# Side-chain substitutions in a minibinder against a Treponema Hpt domain

The starting design is a 90-residue helical minibinder that rests its second, third and fourth helices against an Hpt domain-containing protein from Treponema sp. All structures and binding outcomes described here are computed, and none has been tested by experiment.

Target sequence: MTIRECYEKSGEDFNEVYERLLSEDRIIRFAIKFFETPEFSELEKALEEKNADAAFRAAHTFKGNALSMGFLVLAQKVSDIVELLRPRPSAEPGLDEALALFKDFKTEYERIKDIFQELQ

Starting binder sequence: QKKKKKKKKKKKFKKLMKKLNKLLNKYVKKHPKDPYFGKSSSSGEEYYEAMEDARDFLRKFEDDEEELKKFIESLANDPEALKDFIKDYL

Computed backbone of the complex, before any changes:
């Protein structure tokens, strides 16, 4: 599959990613690195350990990376987790709700990862 | 020789990040009414956090210096792409 076909199969707009990253070859290189980096597994581990601060940091970094790569659905799903975990003076972090949302987020992440494993 | 090569790559990465910071500062000065960067003379903390997160993303490509350099040069020639890239981390 080409990089354009991977984005289209994911349901994302390759042209918008191109306008952001400015080179098809760069998009390919950055996509490969996106799925190699540890932020997904760090978020998963932090949620399992109920470490709200670590989970927030991993989720927030993942969101920025997902937006930069044009994975908008994935970015929205992790953004909801970010907001549940964001430190607030008058509220406890929503760890239980974040864990519940994590299932759908993980499903979407793995779906896109499997598509991009077909990249040539 | 691996330690010298790695140390040289870190120095070059730092130079590229300084260039990125200068480009963003120039954009912010030219666009004081931008809805994301111009709304807050007082949101310098969010701005620094966004720059730090963007730097951390680009660090993943520290070993691919030629591509990283080309990307930063592309942002230098496209202020809207620069804005959108950093906005992703706000």

In the starting model, binder Phe57, Phe61 and Phe71 gather around target Phe30. On binder helix 2, Asp53 hydrogen-bonds to target His60, and Lys60 lies against target Thr37 while pairing with Glu39. Binder Asp64, in the following loop, and Glu67, on helix 3, form salt bridges with target Arg29 and Arg26, respectively. On binder helix 4, Ala81 touches target Leu22, Asp88 pairs with target Arg20, and Tyr89 covers target Gly64 and Asn65.

Each design below is made from the best design so far and compared with it. Substitutions always refer to the binder.

## Helix 2, the loops and binder Asp88

D53L gives no appreciable change in predicted binding. The hydrogen bond from binder Asp53 to target His60 is replaced by packing of leucine against the same histidine. An imidazole ring offers both polar edges and a flat face, so it can plausibly accommodate either partner. With no advantage to the exchange, Asp53 is kept.

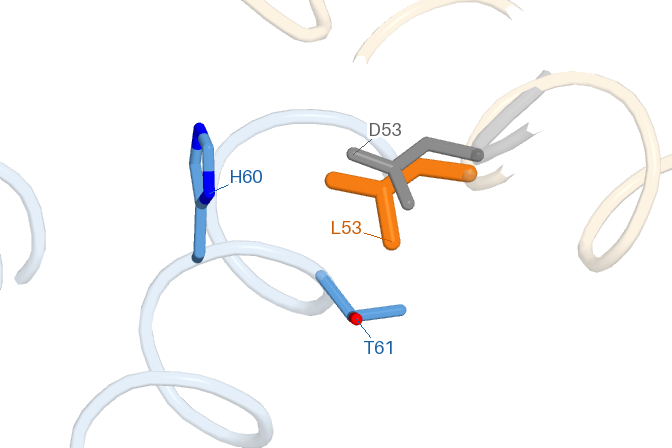
D53L beside target His60 and Thr61, with the old side chain in gray, the new one in orange and target residues in blue, as in all close-ups. Here and below, any dashes link polar atoms that lie close in one sampled model; the discussion ignores those that don't recur across predictions.

For D78P/D88H, the predicted outcome is a loss of affinity. Binder Asp78 sits in a loop and only grazes target Leu22, whereas Asp88 forms a salt bridge with target Arg20, hydrogen-bonds to Ser68 and packs against Leu67. The variant cannot be placed reliably on the target, so its own contacts are unknown. Histidine removes the negative charge facing Arg20, and proline restricts the loop backbone; either could be responsible. Both substitutions are discarded.

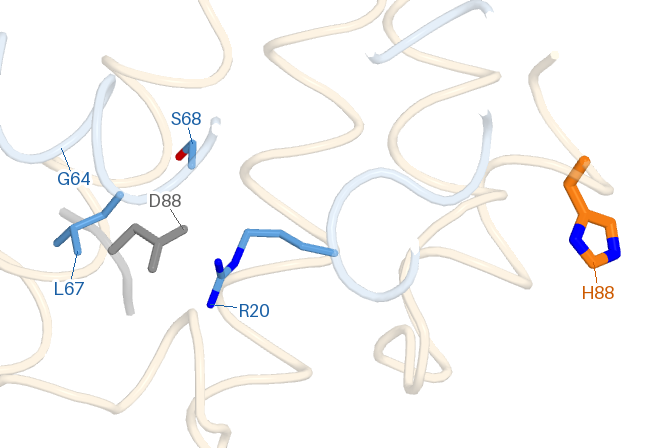
D88H near target Arg20, Gly64, Leu67 and Ser68, with the variant laid onto the earlier design's pose.

F57Y registers a drop in predicted affinity. Binder Phe57, on helix 2, packs against target Phe30 and Asn65, and with tyrosine the model no longer settles on a dependable binding mode. The only chemical difference is a hydroxyl at the tip of the ring. A reasonable inference is that this site lacks either the room or a hydrogen-bonding partner for it. Phe57 stays.

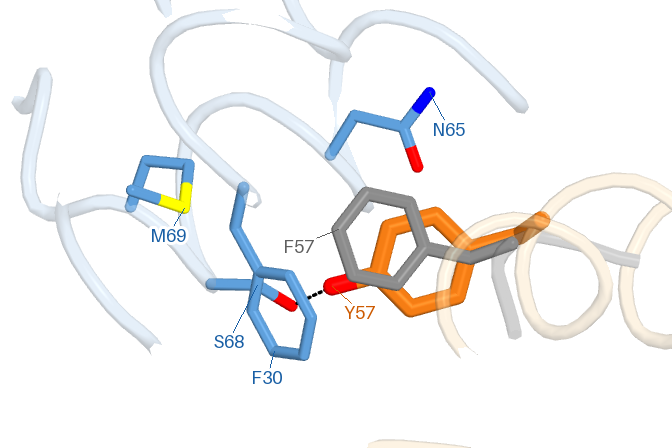
F57Y with target Phe30, Asn65, Ser68 and Met69.

Modelling indicates that F61Q weakens the interface with the target. One helical turn beyond position 57, binder Phe61 lies against target Phe30 and Lys33. Glutamine replaces a broad nonpolar ring with a flexible, polar side chain, which is probably a poor cover for a phenyl group and the hydrocarbon stem of a lysine. No trustworthy complex emerges, and the substitution is dropped.

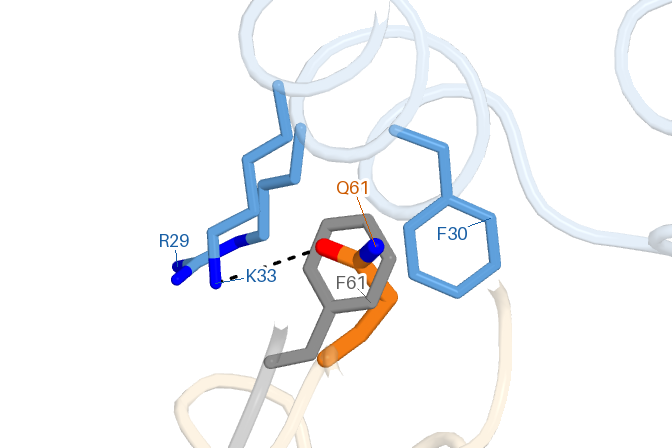
F61Q with target Arg29, Phe30 and Lys33.

D64S/D88N appears to hurt predicted binding. Binder Asp64 and Asp88 pair with target Arg29 and Arg20, respectively, and both replacements are neutral. Asparagine keeps roughly the shape of aspartate and can still hydrogen-bond, but neither it nor serine can form a salt bridge. The variant's position on the target is uncertain. Lost charge complementarity is a likely cause, although the cost cannot be divided between the positions. Both aspartates are retained.

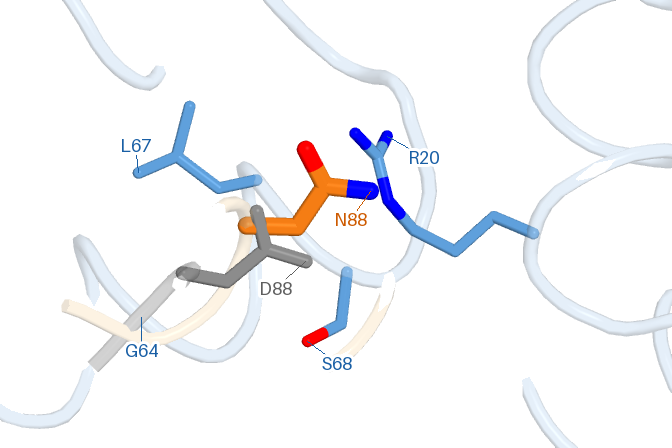
D88N overlaid on the earlier design's pose, with target Arg20, Gly64, Leu67 and Ser68.

## Helix 4 and binder position 67

F85Y/Y89F is a probable impairment of binding in the model. This design adds a hydroxyl to one ring on helix 4 and removes it from another. Binder Phe85 makes only marginal contact with target Ser68, while Tyr89 packs on target Gly64 and Asn65 and hydrogen-bonds to Asn65 and Ser68. Phenylalanine cannot make those side-chain hydrogen bonds, but the new hydroxyl at position 85 may also be unwelcome. No well-defined complex is available to distinguish these explanations, and neither substitution is kept.

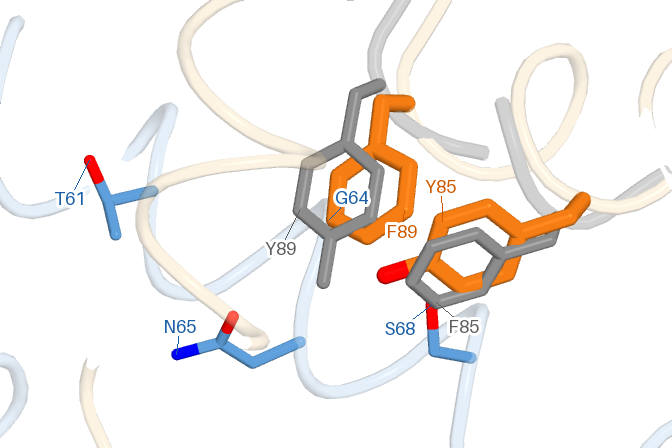
F85Y/Y89F with target Thr61, Gly64, Asn65 and Ser68.

Y89T yields a worse predicted binder. Threonine has a hydroxyl, but carries it close to the backbone, probably too far from target Asn65 and Ser68 to stand in for that of binder Tyr89. It also lacks the ring that lies over target Gly64, where the absence of a side chain leaves room for a flat group to approach the helix. The variant finds no convincing placement and is set aside.

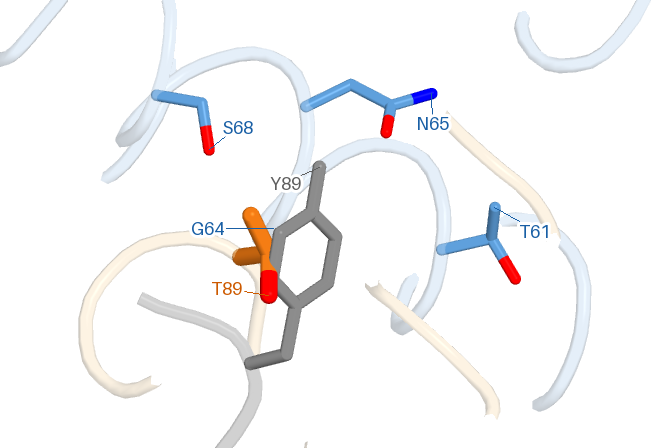
Y89T superimposed on the earlier design's pose, with target Thr61, Gly64, Asn65 and Ser68.

For E67W, the calculation points to a loss of affinity. Binder Glu67, on helix 3, packs against target Arg26 and Arg29 and forms a salt bridge with Arg26, although it also lies close to the like charge of target Asp25. Tryptophan removes both the attraction and the repulsion and introduces a large, rigid ring system. The resulting pose is unreliable, perhaps because the indole is too bulky for the space between the arginines. The substitution is rejected.

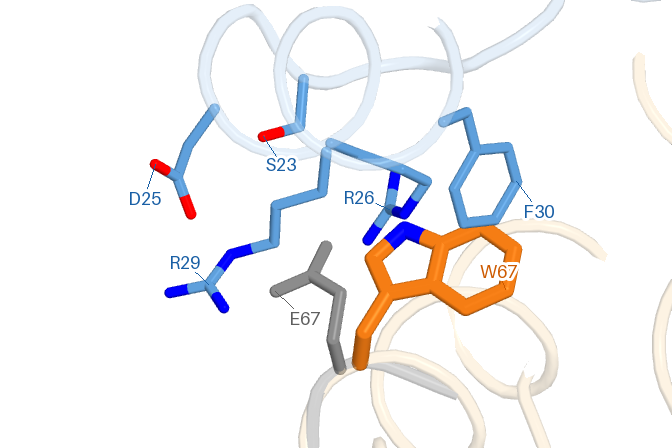
E67W placed on the earlier design's pose, with target Ser23, Asp25, Arg26, Arg29 and Phe30.

Predicted affinity goes down with F85N, and the complex is no longer modelled with confidence. Since binder Phe85 only brushes target Ser68, its interface contacts do not explain the result. The ring may support the binder's own core, or asparagine, a relatively poor helix former, may unsettle helix 4. Phe85 is retained.

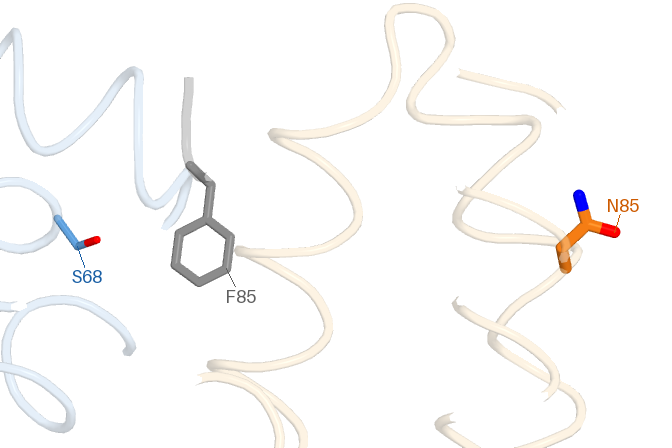
F85N beside target Ser68, with the variant laid onto the earlier design's pose.

According to the model, Y89V weakens the interface. Valine is nonpolar, but it is short and branched, with neither the ring that binder Tyr89 lays over target Gly64 nor the hydroxyl that can reach Asn65 and Ser68. As with threonine, no dependable pose results. The two designs together suggest that a small side chain is inadequate here, whether polar or not, and Tyr89 remains.

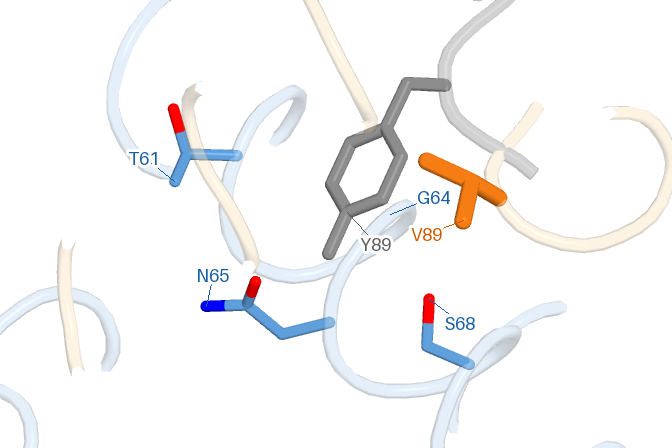
Y89V with target Thr61, Gly64, Asn65 and Ser68.

A81L appears to help predicted binding. Binder Ala81, on helix 4, reaches only target Leu22. Leucine preserves that contact and extends to target Arg20. The gain probably comes from filling space beside a nonpolar loop residue and the aliphatic part of an arginine, using a side chain that is well suited to a helix. This variant becomes the best design so far, and Leu81 is carried forward.

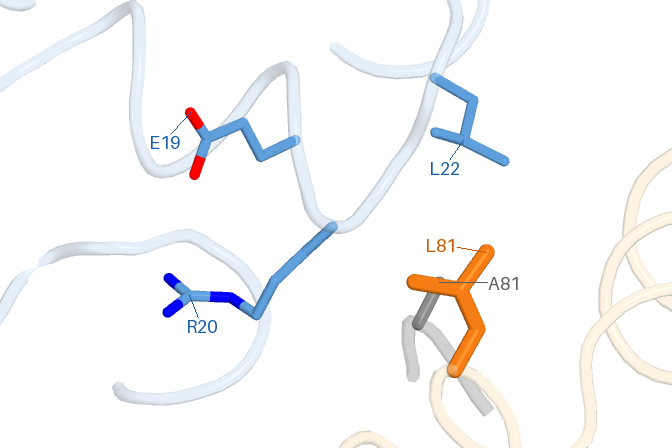
A81L with target Glu19, Arg20 and Leu22.

## Helices 2 and 3 around target Arg26, Arg29 and Phe30

E67D is a probable improvement in modelled binding. In the design carrying Leu81, binder Glu67 packs against and pairs with target Arg26 alone. Aspartate forms salt bridges with both Arg26 and Arg29 and packs against Arg29. The charge is unchanged, so the benefit seems to be geometric, with the shorter side chain holding its carboxylate where the arginines can share it. The best design so far now contains Asp67 and Leu81.

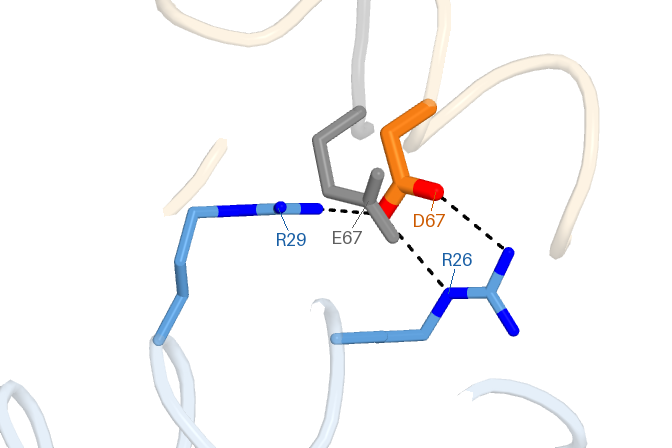
E67D with target Arg26 and Arg29.

F61V makes a much worse predicted binder. Valine keeps the nonpolar character of binder Phe61 but is unlikely to span the distance to target Phe30 and Lys33, and it is less favorable in a helix. The variant has no credible binding mode. Taken with F61Q, this suggests that the position needs the size and flat surface of the ring, and that hydrophobicity alone is insufficient. Phe61 is kept.

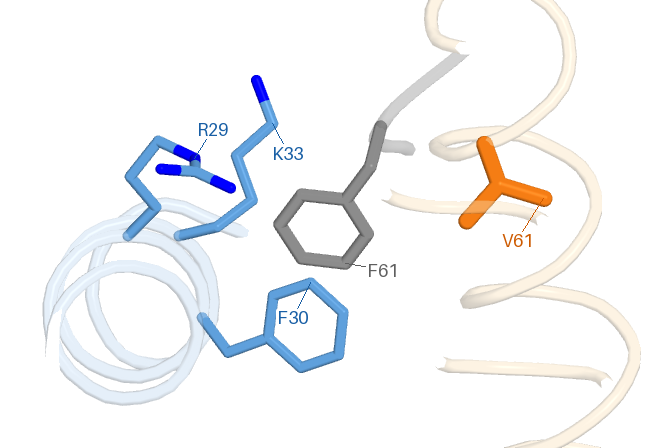
F61V overlaid on the earlier design's pose, with target Arg29, Phe30 and Lys33.

For D67L/S74D, the predicted outcome is a gain of affinity. Binder position 67 gives up its salt bridges, and leucine instead packs against target Arg26, Arg29 and Phe30. Farther along helix 3, binder Ser74 had scarcely reached target Leu22; aspartate packs against it and forms a new salt bridge with target Arg26. Elsewhere, binder Phe57 gains contact with target Thr37, Phe61 with Arg29, and Phe71 with Phe30.

The pair may work by dividing the task, with Leu67 extending the nonpolar cluster around target Phe30 while Asp74 takes over the pairing with Arg26. Neither substitution is tested alone, so the credit belongs to the combination. Both join Leu81 in the best design so far.

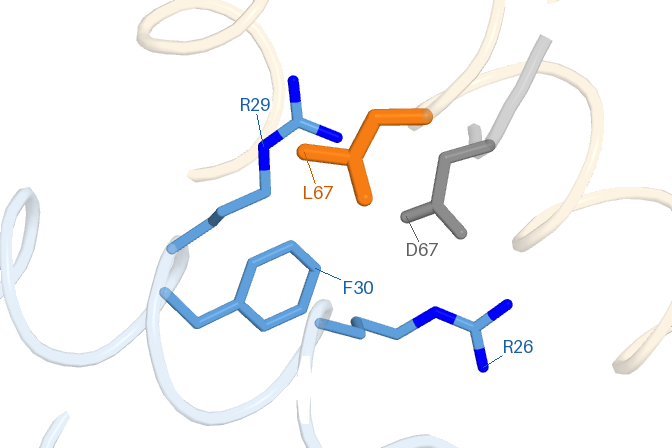
D67L with target Arg26, Arg29 and Phe30.

D74E/Y89F registers a steep fall in predicted affinity. Binder Glu74 retains the packing on target Leu22 and the salt bridge with Arg26. Binder Phe89 still covers target Gly64 but loses both packing and hydrogen bonding with Asn65. Helix 2 contacts also change: binder Phe57, Lys60 and Phe61 lose touch with target Thr37, Lys33 and Arg29, respectively, while Lys60 gains a salt bridge with target Glu39.

These contacts make the missing tyrosine hydroxyl the likelier cause, consistent with the other designs that replace Tyr89. However, the longer acid at position 74 could also shift the binder, and the effects are not separated. Asp74 and Tyr89 are retained.

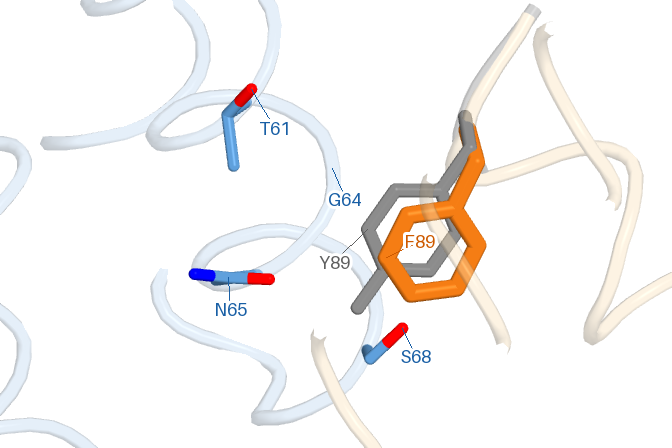
Y89F with target Thr61, Gly64, Asn65 and Ser68.

The model indicates that K60Q/F61V greatly weakens the interface. In the best design so far, binder Lys60 packs against target Lys33 and Thr37, and Phe61 against target Arg29, Phe30 and Lys33. The variant cannot be positioned with any certainty. F61V was already highly damaging by itself in an earlier background, so removal of the ring may well be sufficient to explain the result. The pair is discarded.

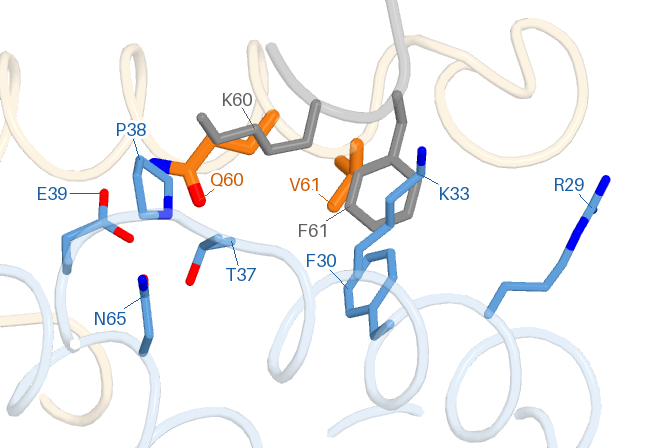
K60Q/F61V laid onto the earlier design's pose, with target Arg29, Phe30, Lys33, Thr37, Pro38, Glu39 and Asn65.

K60Q alone appears roughly neutral for predicted binding. Binder Gln60 keeps the packing against target Lys33 and loses the contact with Thr37. Neither that contact nor the positive charge seems essential, which supports attributing the preceding result mainly to F61V. As glutamine brings no clear benefit, Lys60 stays.

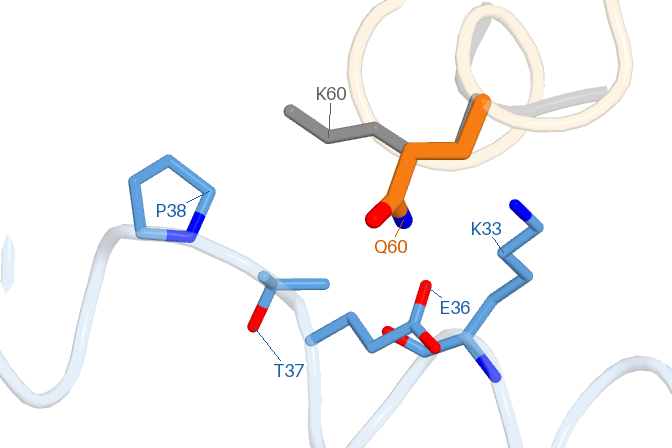
K60Q with target Lys33, Glu36, Thr37 and Pro38.

L67H is a probable, and severe, impairment of modelled binding. Histidine packs against target Arg29 and hydrogen-bonds to it, but loses the contacts that binder Leu67 makes with target Arg26 and Phe30. The new hydrogen bond apparently does not repay the lost packing, and histidine lacks the negative charge that lets aspartate pair with the arginines. Leu67 is kept.

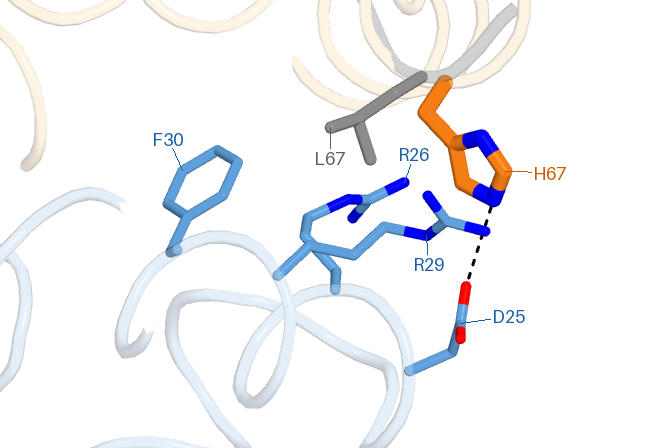
L67H with target Asp25, Arg26, Arg29 and Phe30.

## The resulting interface

The best design overall carries E67L/S74D/A81L relative to the start. Its interface is modelled with confidence, and its predicted binding is far better than that of the starting design.

Final binder sequence: QKKKKKKKKKKKFKKLMKKLNKLLNKYVKKHPKDPYFGKSSSSGEEYYEAMEDARDFLRKFEDDEELLKKFIEDLANDPELLKDFIKDYL

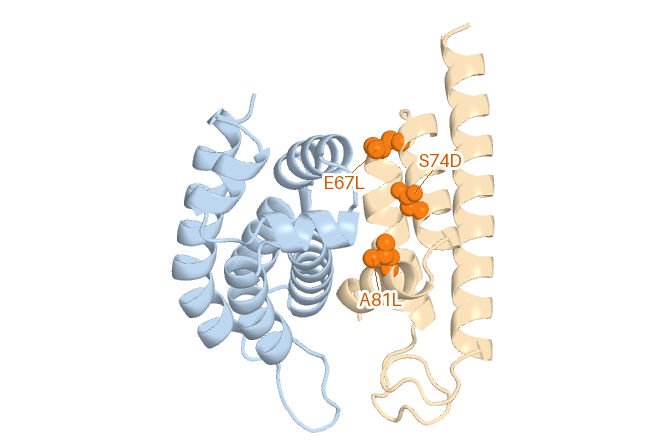
The whole final complex, with the target in pale blue, the binder in pale orange and the side chains that differ from the start as orange spheres.

The predictions favor a nonpolar cluster around target Phe30, formed by binder Phe57, Phe61, Leu67 and Phe71, although position 71 is never varied. Phenylalanine is preferred over tyrosine at 57 and over glutamine or valine at 61. Position 67 accepts a short acid that pairs with the target's arginines, and does better still as leucine accompanied by Asp74; tryptophan and histidine are best avoided there.

Around this cluster, the favored design places binder Asp64, Asp74 and Asp88 against target Arg29, Arg26 and Arg20, respectively, though the evidence for each comes only from paired substitutions. On helix 4, the predictions favor leucine at 81, which in the final model rests on target Leu22 without reaching Arg20, and phenylalanine over asparagine at 85. Position 89 is best served by tyrosine, whose ring covers target Gly64 and whose hydroxyl can engage Asn65. Binder positions 53 and 60 each tolerate the one alternative examined. The changes to avoid, on these predictions, are shrinking the interface aromatics and neutralizing the acids that face the target's arginines without providing another partner.